# Minibinder design against a Chloroflexota GYD domain-containing protein

Target sequence: MLFHVTATHDHETCPGREGGPDSEAVINYQKWLEGNDEVKVLGVWGYNVSHTLFSVIEADDMQAITNLLRPQMHTGNVEVLPVMDSIEIRKKGGNWGK

Starting binder, 85 residues: SNMKVVVLVRFKIDDIYYAVSIVEDDQGDYIVVMNEDVDEDSDLSIEEQVRRVFARIKLYSIFDTLEEAEEFAIEKGLIDEEDLQ

Backbone model:
Amino acid sequence: MLFHVTATHDHETCPGREGGPDSEAVINYQKWLEGNDEVKVLGVWGYNVSHTLFSVIEADDMQAITNLLRPQMHTGNVEVLPVMDSIEIRKKGGNWGK
Amino acid sequence: SNMKVVVLVRFKIDDIYYAVSIVEDDQGDYIVVMNEDVDEDSDLSIEEQVRRVFARIKLYSIFDTLEEAEEFAIEKGLIDEEDLQ
């Protein structure tokens, strides 16, 4: 099942406060981008002005999603919304190009 | 998943059923979950629908204590203090 993820944090909880992208804090905070055996991360996009990340993930278990996103949840807000792939639905339904 | 529903508040707006819940995960953290379009006609209980990812999750925030999760849910207007009685 596909999920859209919005993750936000403020400047006081930002791992980047402790150093740049090569710092241990940032490296560990960004580990979730790789996914794991239970959650496939399909894409991640950032909007740095508001300390916001957007992602699409694939998973079948709420505990698995929680385990992947736990560091993000502790530093701010994480919204997880089940979504449909509307492009694939339109293609699979035979309506693509109409 | 074996997440435990600790708080469950149901409400209805314009014939749509909603649930706000606080669930405890297997590490003892508390997660505020809001689901839209909860199916009252399902063979699954509302608690089971909340634990499964097929429900429409709208808010998902984690806390170390139940008190912090409850305070967050009240501050956001998701539940009232009376709902915790």
């Amino acid at each position: 099942m596909l999920f859209h993820v919005t993750a936000t944090h403020d400047h006081e909880t930002c791992p980047g406060r402790e150093g740049g992208p090569d710092s241990e804090a940032v490296i560990n905070y960004q580990k979730w981008l790789e996914g794991n055996d239970e959650v496939k991360v399909l894409g991640v996009w950032g909007y740095n002005v508001s300390h916001t990340l957007f992602s699409v993930i694939e998973a079948d278990d709420m505990q698995a999603i929680t385990n992947l996103l736990r560091p993000q949840m502790h530093t701010g807000n994480v919204e997880v919304l089940p979504v449909m792939d509307s492009i694939e639905i339109r293609k699979k339904g035979g309506n693509w190009g109409k | 998943s074996n997440m435990k529903v600790v708080v469950l508040v149901r409400f209805k707006i314009d014939d749509i059923y909603y649930a706000v819940s606080i669930v405890e995960d297997d590490q003892g953290d508390y997660i505020v979950v809001m689901n839209e379009d909860v199916d009252e006609d399902s063979d699954l209980s509302i608690e089971e629908q909340v634990r499964r990812v097929f429900a429409r999750i709208k808010l998902y925030s984690i806390f170390d204590t139940l008190e912090e999760a409850e305070e967050f849910a009240i501050e956001k207007g998701l539940i009232d203090e009376e709902d915790l009685q």

The target site combines a helical surface (Met62, Gln63, Thr66, Asn67, Arg70, Met73, His74) with strand residues (Met1, Phe3, Asn77 to Pro82). All structures and effects here are computed, and none has been confirmed by experiment. Each round mutates the template, meaning the best binder so far, and is compared with it.

## Round 1: Asp25→Val/Asp29→Ser/Val53→Leu/Ala55→Leu

Both aspartates form salt bridges with target Arg70. Val53 packs against target Phe3 and Asp60 to Met62, while Ala55 has no steady contact. The set is predicted to be damaging. No reliable pose emerges, possibly because Arg70 loses both acidic partners.

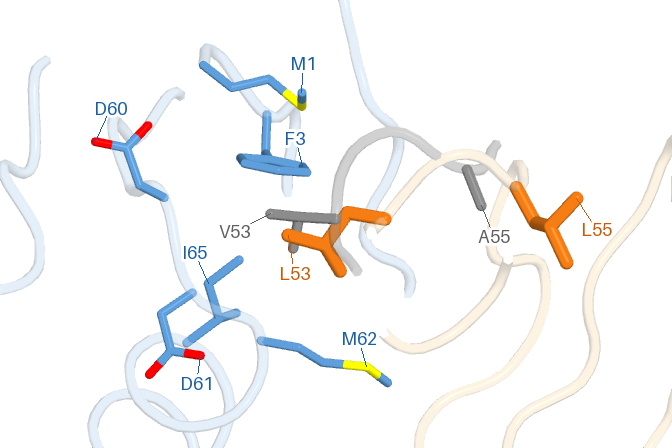
Val53→Leu/Ala55→Leu near target Phe3 and Met62, with old side chains gray, new ones orange and target residues blue. In every panel, a dashed line is a polar contact in that particular model; some don't hold up in repeat predictions, and the text doesn't count them.

## Round 2: Phe54→Ala/Ala55→Ile

In this binder loop, Phe54 grazes target Met1 and Ala55 makes no lasting contact. The pair is predicted to be advantageous and enters the template. Local contacts are unchanged and do not explain the gain, though binder Gln27 acquires a hydrogen bond to target Arg70.

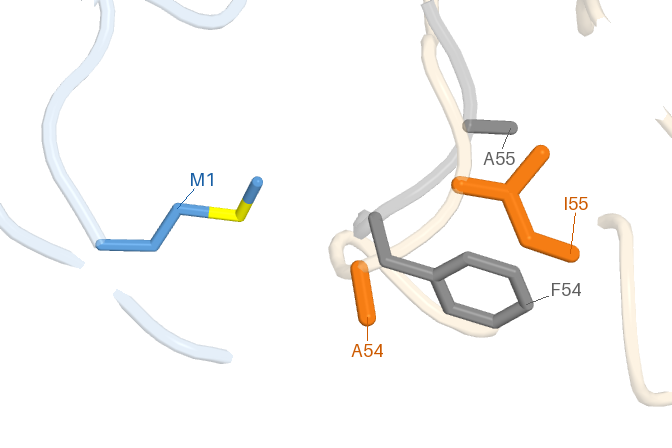
Phe54→Ala/Ala55→Ile near target Met1.

## Round 3: Asp25→Glu/Arg56→Leu/Ile62→Glu/Phe72→Lys

On the target, Asp25 bonds with Gln63 and Arg70, Arg56 rests on Pro82, Ile62 covers Arg70, Met73 and His74, and Phe72 brushes Asn77. The combination is predicted to be severely damaging, leaving no dependable pose. Placing a charge where Ile62 provided nonpolar packing is one plausible cause.

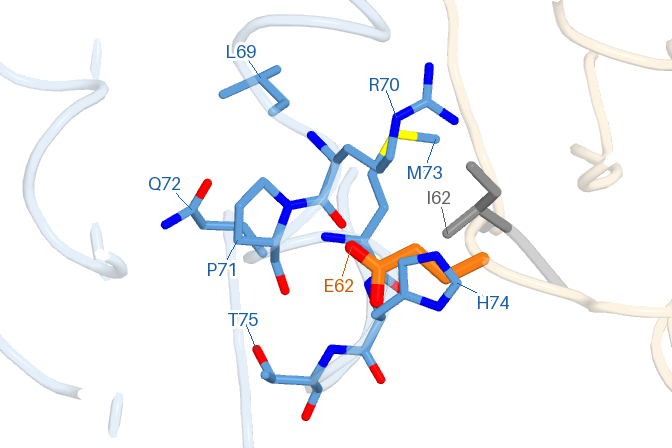
Ile62→Glu laid onto the template's pose, near target Arg70, Met73 and His74.

## Round 4: Val23→Ala/Ile57→Arg/Asp64→Gln

Ile57 packs against target Met62, which Val23 only skims, and Asp64 lightly touches target His74. The predicted effect is damaging. Arg57 still meets Met62 and Gln64 packs on His74, but Ala23 loses contact and the Gln27 hydrogen bond disappears. A long, charged arginine may suit the methionine poorly.

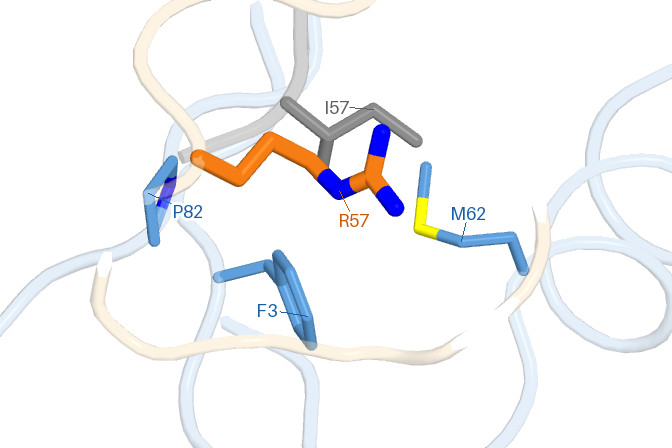
Ile57→Arg near target Phe3, Met62 and Pro82.

## Round 5: Ile31→Val/Val50→Ala/Lys58→Gln

Ile31 sits on target Thr66, Val50 grazes target Met62, and Lys58 lies against target Leu81 and forms a salt bridge with Glu79. Together the mutations are predicted to be damaging. Contacts thin at all three positions and Gln27 loses its hydrogen bond. Shorter side chains and the missing charge pair probably both contribute.

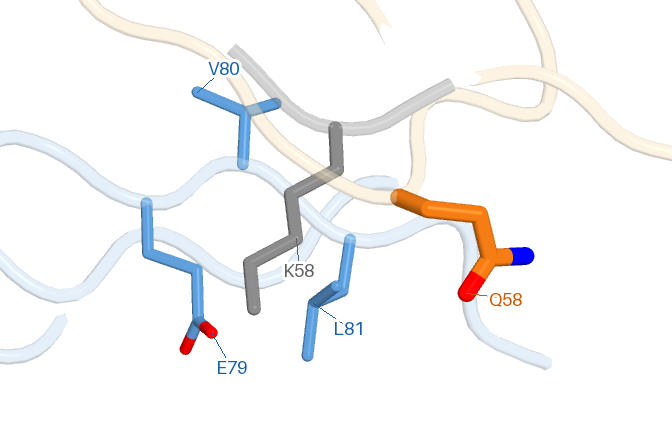
Lys58→Gln beside target Glu79, Val80 and Leu81.

## Round 6: Met3→Gln/Gln27→Arg/Tyr60→Phe

Met3 packs against target Met62 and Gln63, Gln27 hydrogen-bonds to target Arg70, and Tyr60 pairs its backbone with target Val78. This variant is predicted to be damaging. Gln3 keeps the packing, but Phe60 loses the backbone bond and Arg27 brings a positive charge close to Arg70, where repulsion is likely.

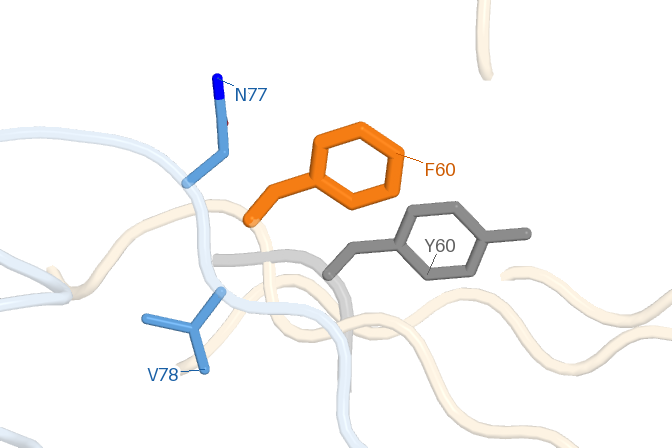
Tyr60→Phe beside target Asn77 and Val78.

## Round 7: Arg56→Leu/Ile57→Val/Phe72→Lys

Arg56 and Ile57 pack on target Pro82 and Met62 respectively, and Phe72 just reaches target Asn77. The trio is predicted to be tolerated, with no clear change, so the template stays. Leu56 and Val57 make only light contacts around target Val80, and Lys72 has no steady partner. A new hydrogen bond from binder Asp26 to target Gln63 may compensate. By inference, round 3 suffered mainly from its mutations at 25 or 62.

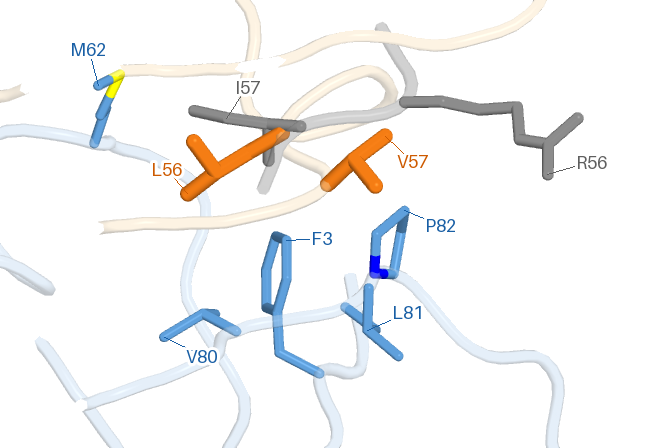
Arg56→Leu/Ile57→Val near target Met62, Val80 and Pro82.

## Round 8: Val23→Tyr/Ile31→Tyr/Ile57→Val/Lys58→Trp

Val23 and Ile57 touch target Met62, Ile31 meets target Thr66, and Lys58 pairs with target Glu79. The prediction is strongly damaging, with no credible pose. Since Val57 was tolerated in round 7, suspicion falls on the three bulky aromatics, which may crowd the interface and also remove a salt bridge.

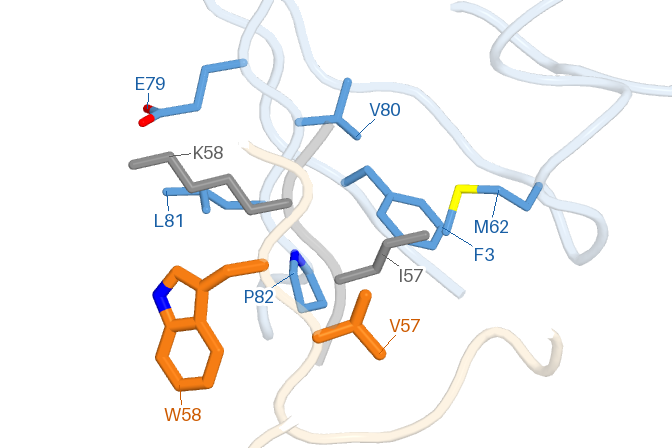
Ile57→Val/Lys58→Trp near target Met62, Glu79 and Leu81.

## Round 9: Ile31→Thr/Val53→His/Ile57→Met/Phe72→His

Ile31 packs on target Thr66, Val53 and Ile57 share target Met62, and Phe72 skims target Asn77. These replacements are predicted to be damaging. The pose is too uncertain to read, but histidine may be too large at 53 and threonine too small or polar at 31.

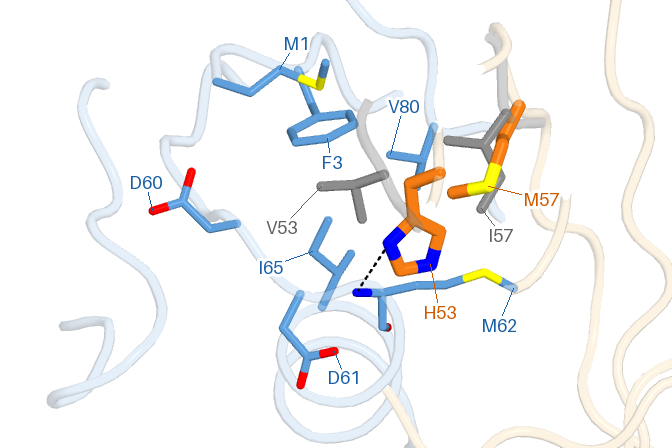
Val53→His/Ile57→Met near target Phe3, Asp61 and Met62.

## Round 10: Val23→Thr/Val53→Lys

Val23 is at the fringe of target Met62, while Val53 nestles between target Phe3 and Asp60 to Met62. The pair is predicted to be damaging, and no trustworthy pose results. Despite the nearby acids, the space at 53 may not accommodate a long lysine.

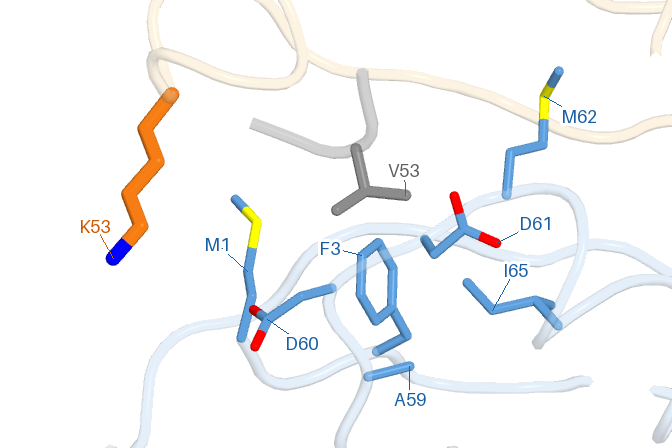
Val53→Lys laid onto the template's pose, near target Phe3, Asp60, Asp61 and Met62.

## Round 11: Gln27→Asp/Ile62→Glu

Both binder residues contact target Arg70, and Ile62 extends over target Met73 and His74. Making both acidic is predicted to be highly damaging. The binder finds no consistent pose. As in round 3, attraction to Arg70 seems unable to replace the packing of Ile62.

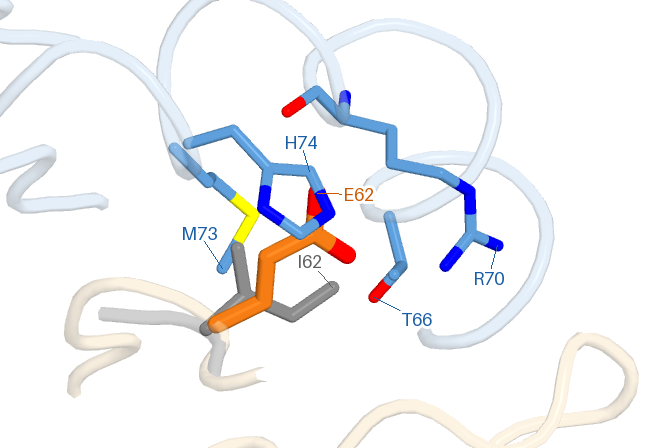
Ile62→Glu laid onto the template's pose, near target Thr66, Arg70, Met73 and His74.

## Round 12: Ala19→Val/Ile57→Thr/Ser61→Gly

Ala19 has no steady target contact, Ile57 packs on target Met62, and Ser61 brushes target Gly76 to Val78. The set is predicted to be strongly advantageous and becomes the template.

The pose shifts. Thr57 forms a backbone hydrogen bond with target Val80, and binder Arg51 forms another with target Met62. Gly61 grazes target Met73, while Val19 has no steady partner. Binder Asp26 replaces Asp25 in bonding to target Gln63, and Gln27 moves its hydrogen bond from target Arg70 to Asn67. Smaller side chains may let the binder's fourth strand pair more closely with the target's strand, although no mutation is isolated.

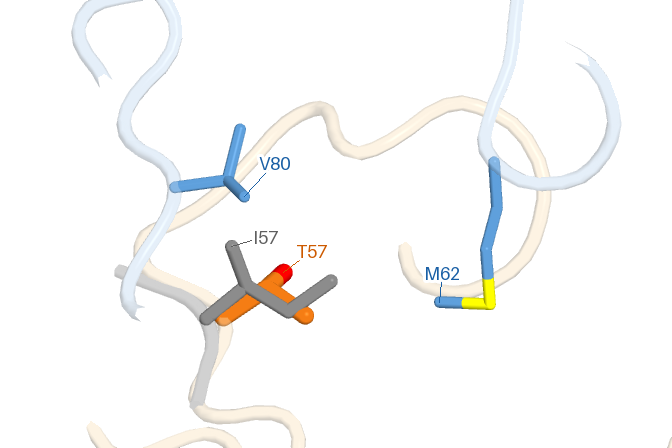
Ile57→Thr near target Met62 and Val80, with the old binder laid onto the new pose.

## Round 13: Met3→Glu/Arg56→Ala/Tyr60→Ile

Met3 lies on target Met62 and Gln63, Arg56 now packs against target Glu79 and Leu81, and Tyr60 grazes target Asn77. A heavily damaging effect is predicted, without a reliable pose. Alanine cannot provide the reach of Arg56, and glutamate may sit poorly against Met62.

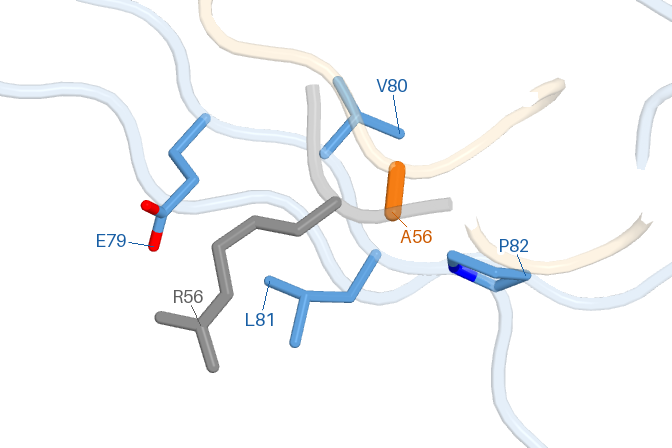
Arg56→Ala laid onto the template's pose, beside target Glu79 and Leu81.

## Round 14: Ser21→Ala/Ala54→Met/Tyr60→Ile/Ile74→Val

Ala54 and Tyr60 lightly touch target Pro82 and Asn77 respectively, while Ser21 and Ile74 lack steady contacts. The variant is predicted to be very damaging. Met54 brushes target Met1, Phe3 and Pro82, and Ile60 skims target Val78. The pose shifts, and binder Asp25 and Gln27 regain their earlier hydrogen bonds while Asp26 loses its new one. This suggests that the round 12 arrangement is partly undone.

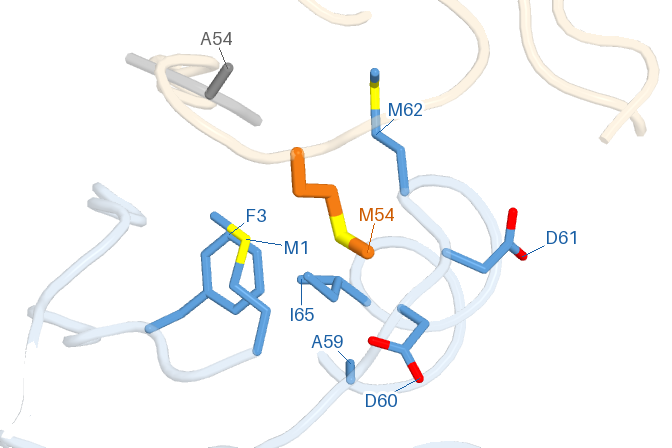
Ala54→Met near target Met1, Phe3 and Met62.

## Round 15: Asp29→Asn/Ile31→Tyr/Ala54→Ser/Ile62→Leu

On the target, Asp29 pairs with Arg70, Ile31 packs on Thr66, Ala54 grazes Pro82, and Ile62 covers Arg70, Met73 and His74. The mutations are predicted to be severely damaging. No convincing pose remains, perhaps because a salt bridge is removed while both isoleucine contacts are reshaped.

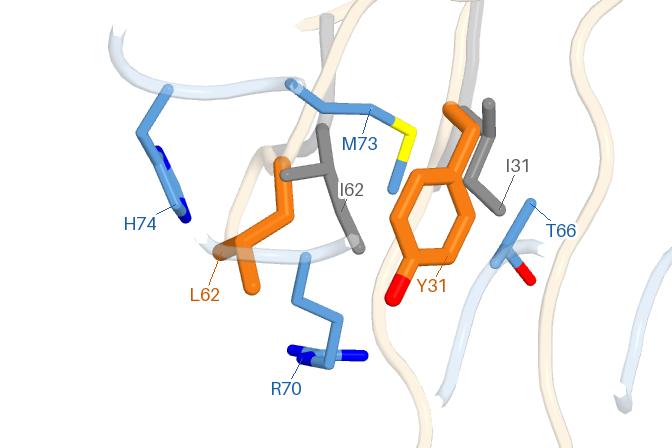
Ile31→Tyr/Ile62→Leu laid onto the template's pose, near target Thr66, Arg70 and Met73.

## Round 16: Asp25→Pro/Arg51→Leu/Val53→Ile/Gly61→Val

Asp25 pairs with target Arg70, and the Arg51 backbone bonds to target Met62. Val53 packs on target Phe3, Met62 and Val80, and Gly61 skims target Met73. This set is predicted to be strongly damaging, with no settled pose. Proline removes a charge and may distort its strand, while added bulk at 53 and 61 could obstruct close approach.

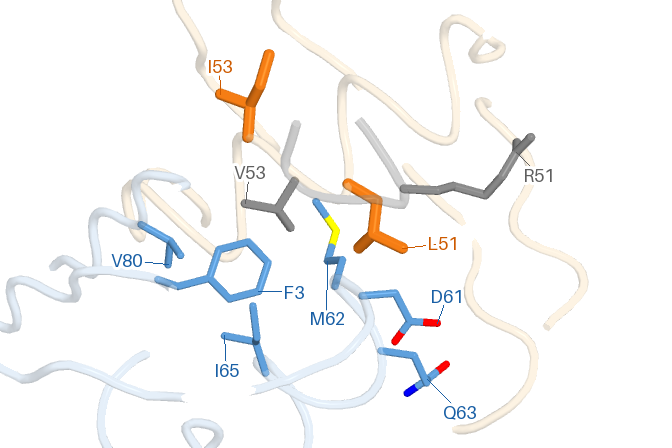
Arg51→Leu/Val53→Ile laid onto the template's pose, near target Phe3, Met62 and Val80.

## Round 17: Arg51→Lys/Val53→Asn/Leu59→Tyr

Arg51 and Val53 both engage target Met62. Leu59 packs on target Thr66, Met73 and Val78, and pairs its backbone with Val78. The predicted result is damaging. Both backbone bonds survive, Asn53 adds a hydrogen bond to the Met62 backbone, and Tyr59 trades Thr66 for target Met62 and Val80. These contacts do not explain the decline.

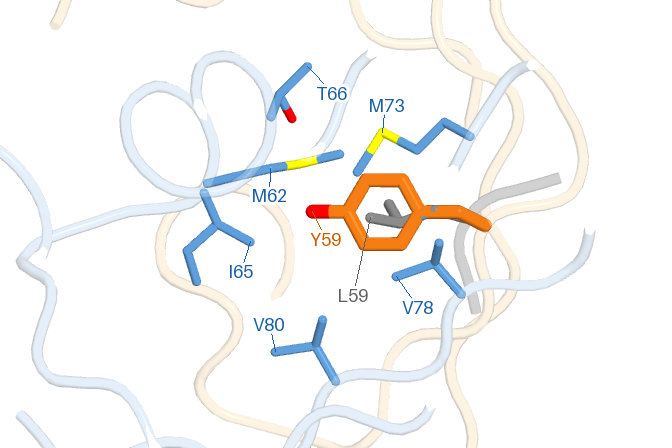
Leu59→Tyr among target Met62, Thr66, Met73, Val78 and Val80.

## Round 18: Val20→Ile/Met34→Glu/Val53→Gly/Ile55→Ala

Val20 and Met34 have no steady target contact. Val53 packs on target Phe3, Met62 and Val80, and Ile55 brushes target Val80 and Pro82. The combination is predicted to be advantageous and is kept.

Ile20 and Glu34 remain without steady partners, and Gly53 and Ala55 touch only lightly. Binder Thr57 and Leu59 now pack on target Met62 as Val33 leaves it, and Asp26 takes over from Gln27 in bonding to target Asn67. A trimmed loop may let the strand settle closer, consistent with the setbacks in every variant carrying a larger residue at 53.

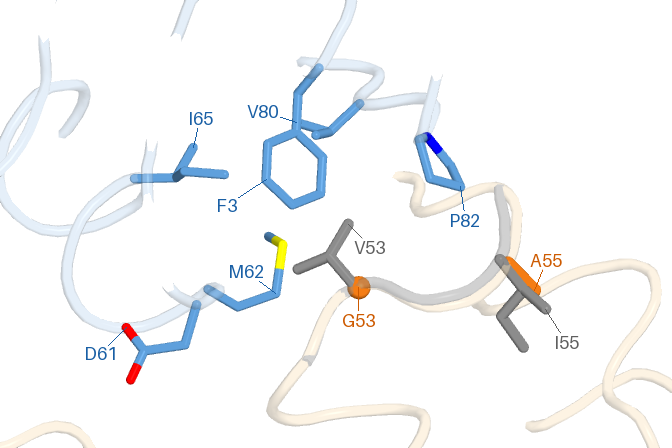
Val53→Gly/Ile55→Ala near target Phe3, Met62, Val80 and Pro82.

## The final design

The round 18 binder is the best overall, with a confidently modelled interface and a large predicted gain over the start. It carries Ala19→Val/Val20→Ile/Met34→Glu/Val53→Gly/Phe54→Ala/Ile57→Thr/Ser61→Gly, with position 55 back at alanine.

Final sequence: SNMKVVVLVRFKIDDIYYVISIVEDDQGDYIVVENEDVDEDSDLSIEEQVRRGAARTKLYGIFDTLEEAEEFAIEKGLIDEEDLQ

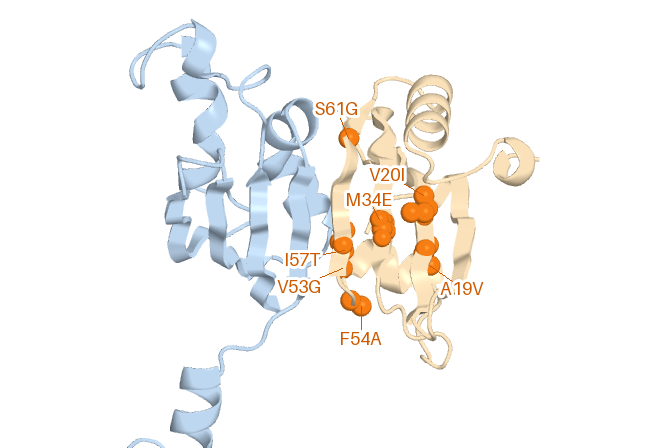
The final complex, with the target pale blue, the binder pale orange and side chains that differ from the start as orange spheres.

## What this target wants

The predictions favor a binder strand that pairs with the target's strand, through backbone bonds from Thr57 to target Val80 and from Leu59 to target Val78. Binder Arg56 adds a salt bridge to target Glu79, and the Arg51 backbone holds target Met62.

On the helical surface, they favor nonpolar packing by binder Met3, Ile31, Leu59 and Ile62 across target Met62, Thr66, Met73 and His74. Binder Asp25 and Asp29 supply acidic partners for target Arg70, and Asp26 accepts hydrogen bonds from target Gln63 and Asn67. Small residues appear to suit binder positions 53, 54 and 61.

The predictions argue against removing those acids, placing a positive charge at binder position 27, making 62 acidic, enlarging 53, or replacing Ile31 or Tyr60. Every round combines mutations, so each preference for a single position remains an inference.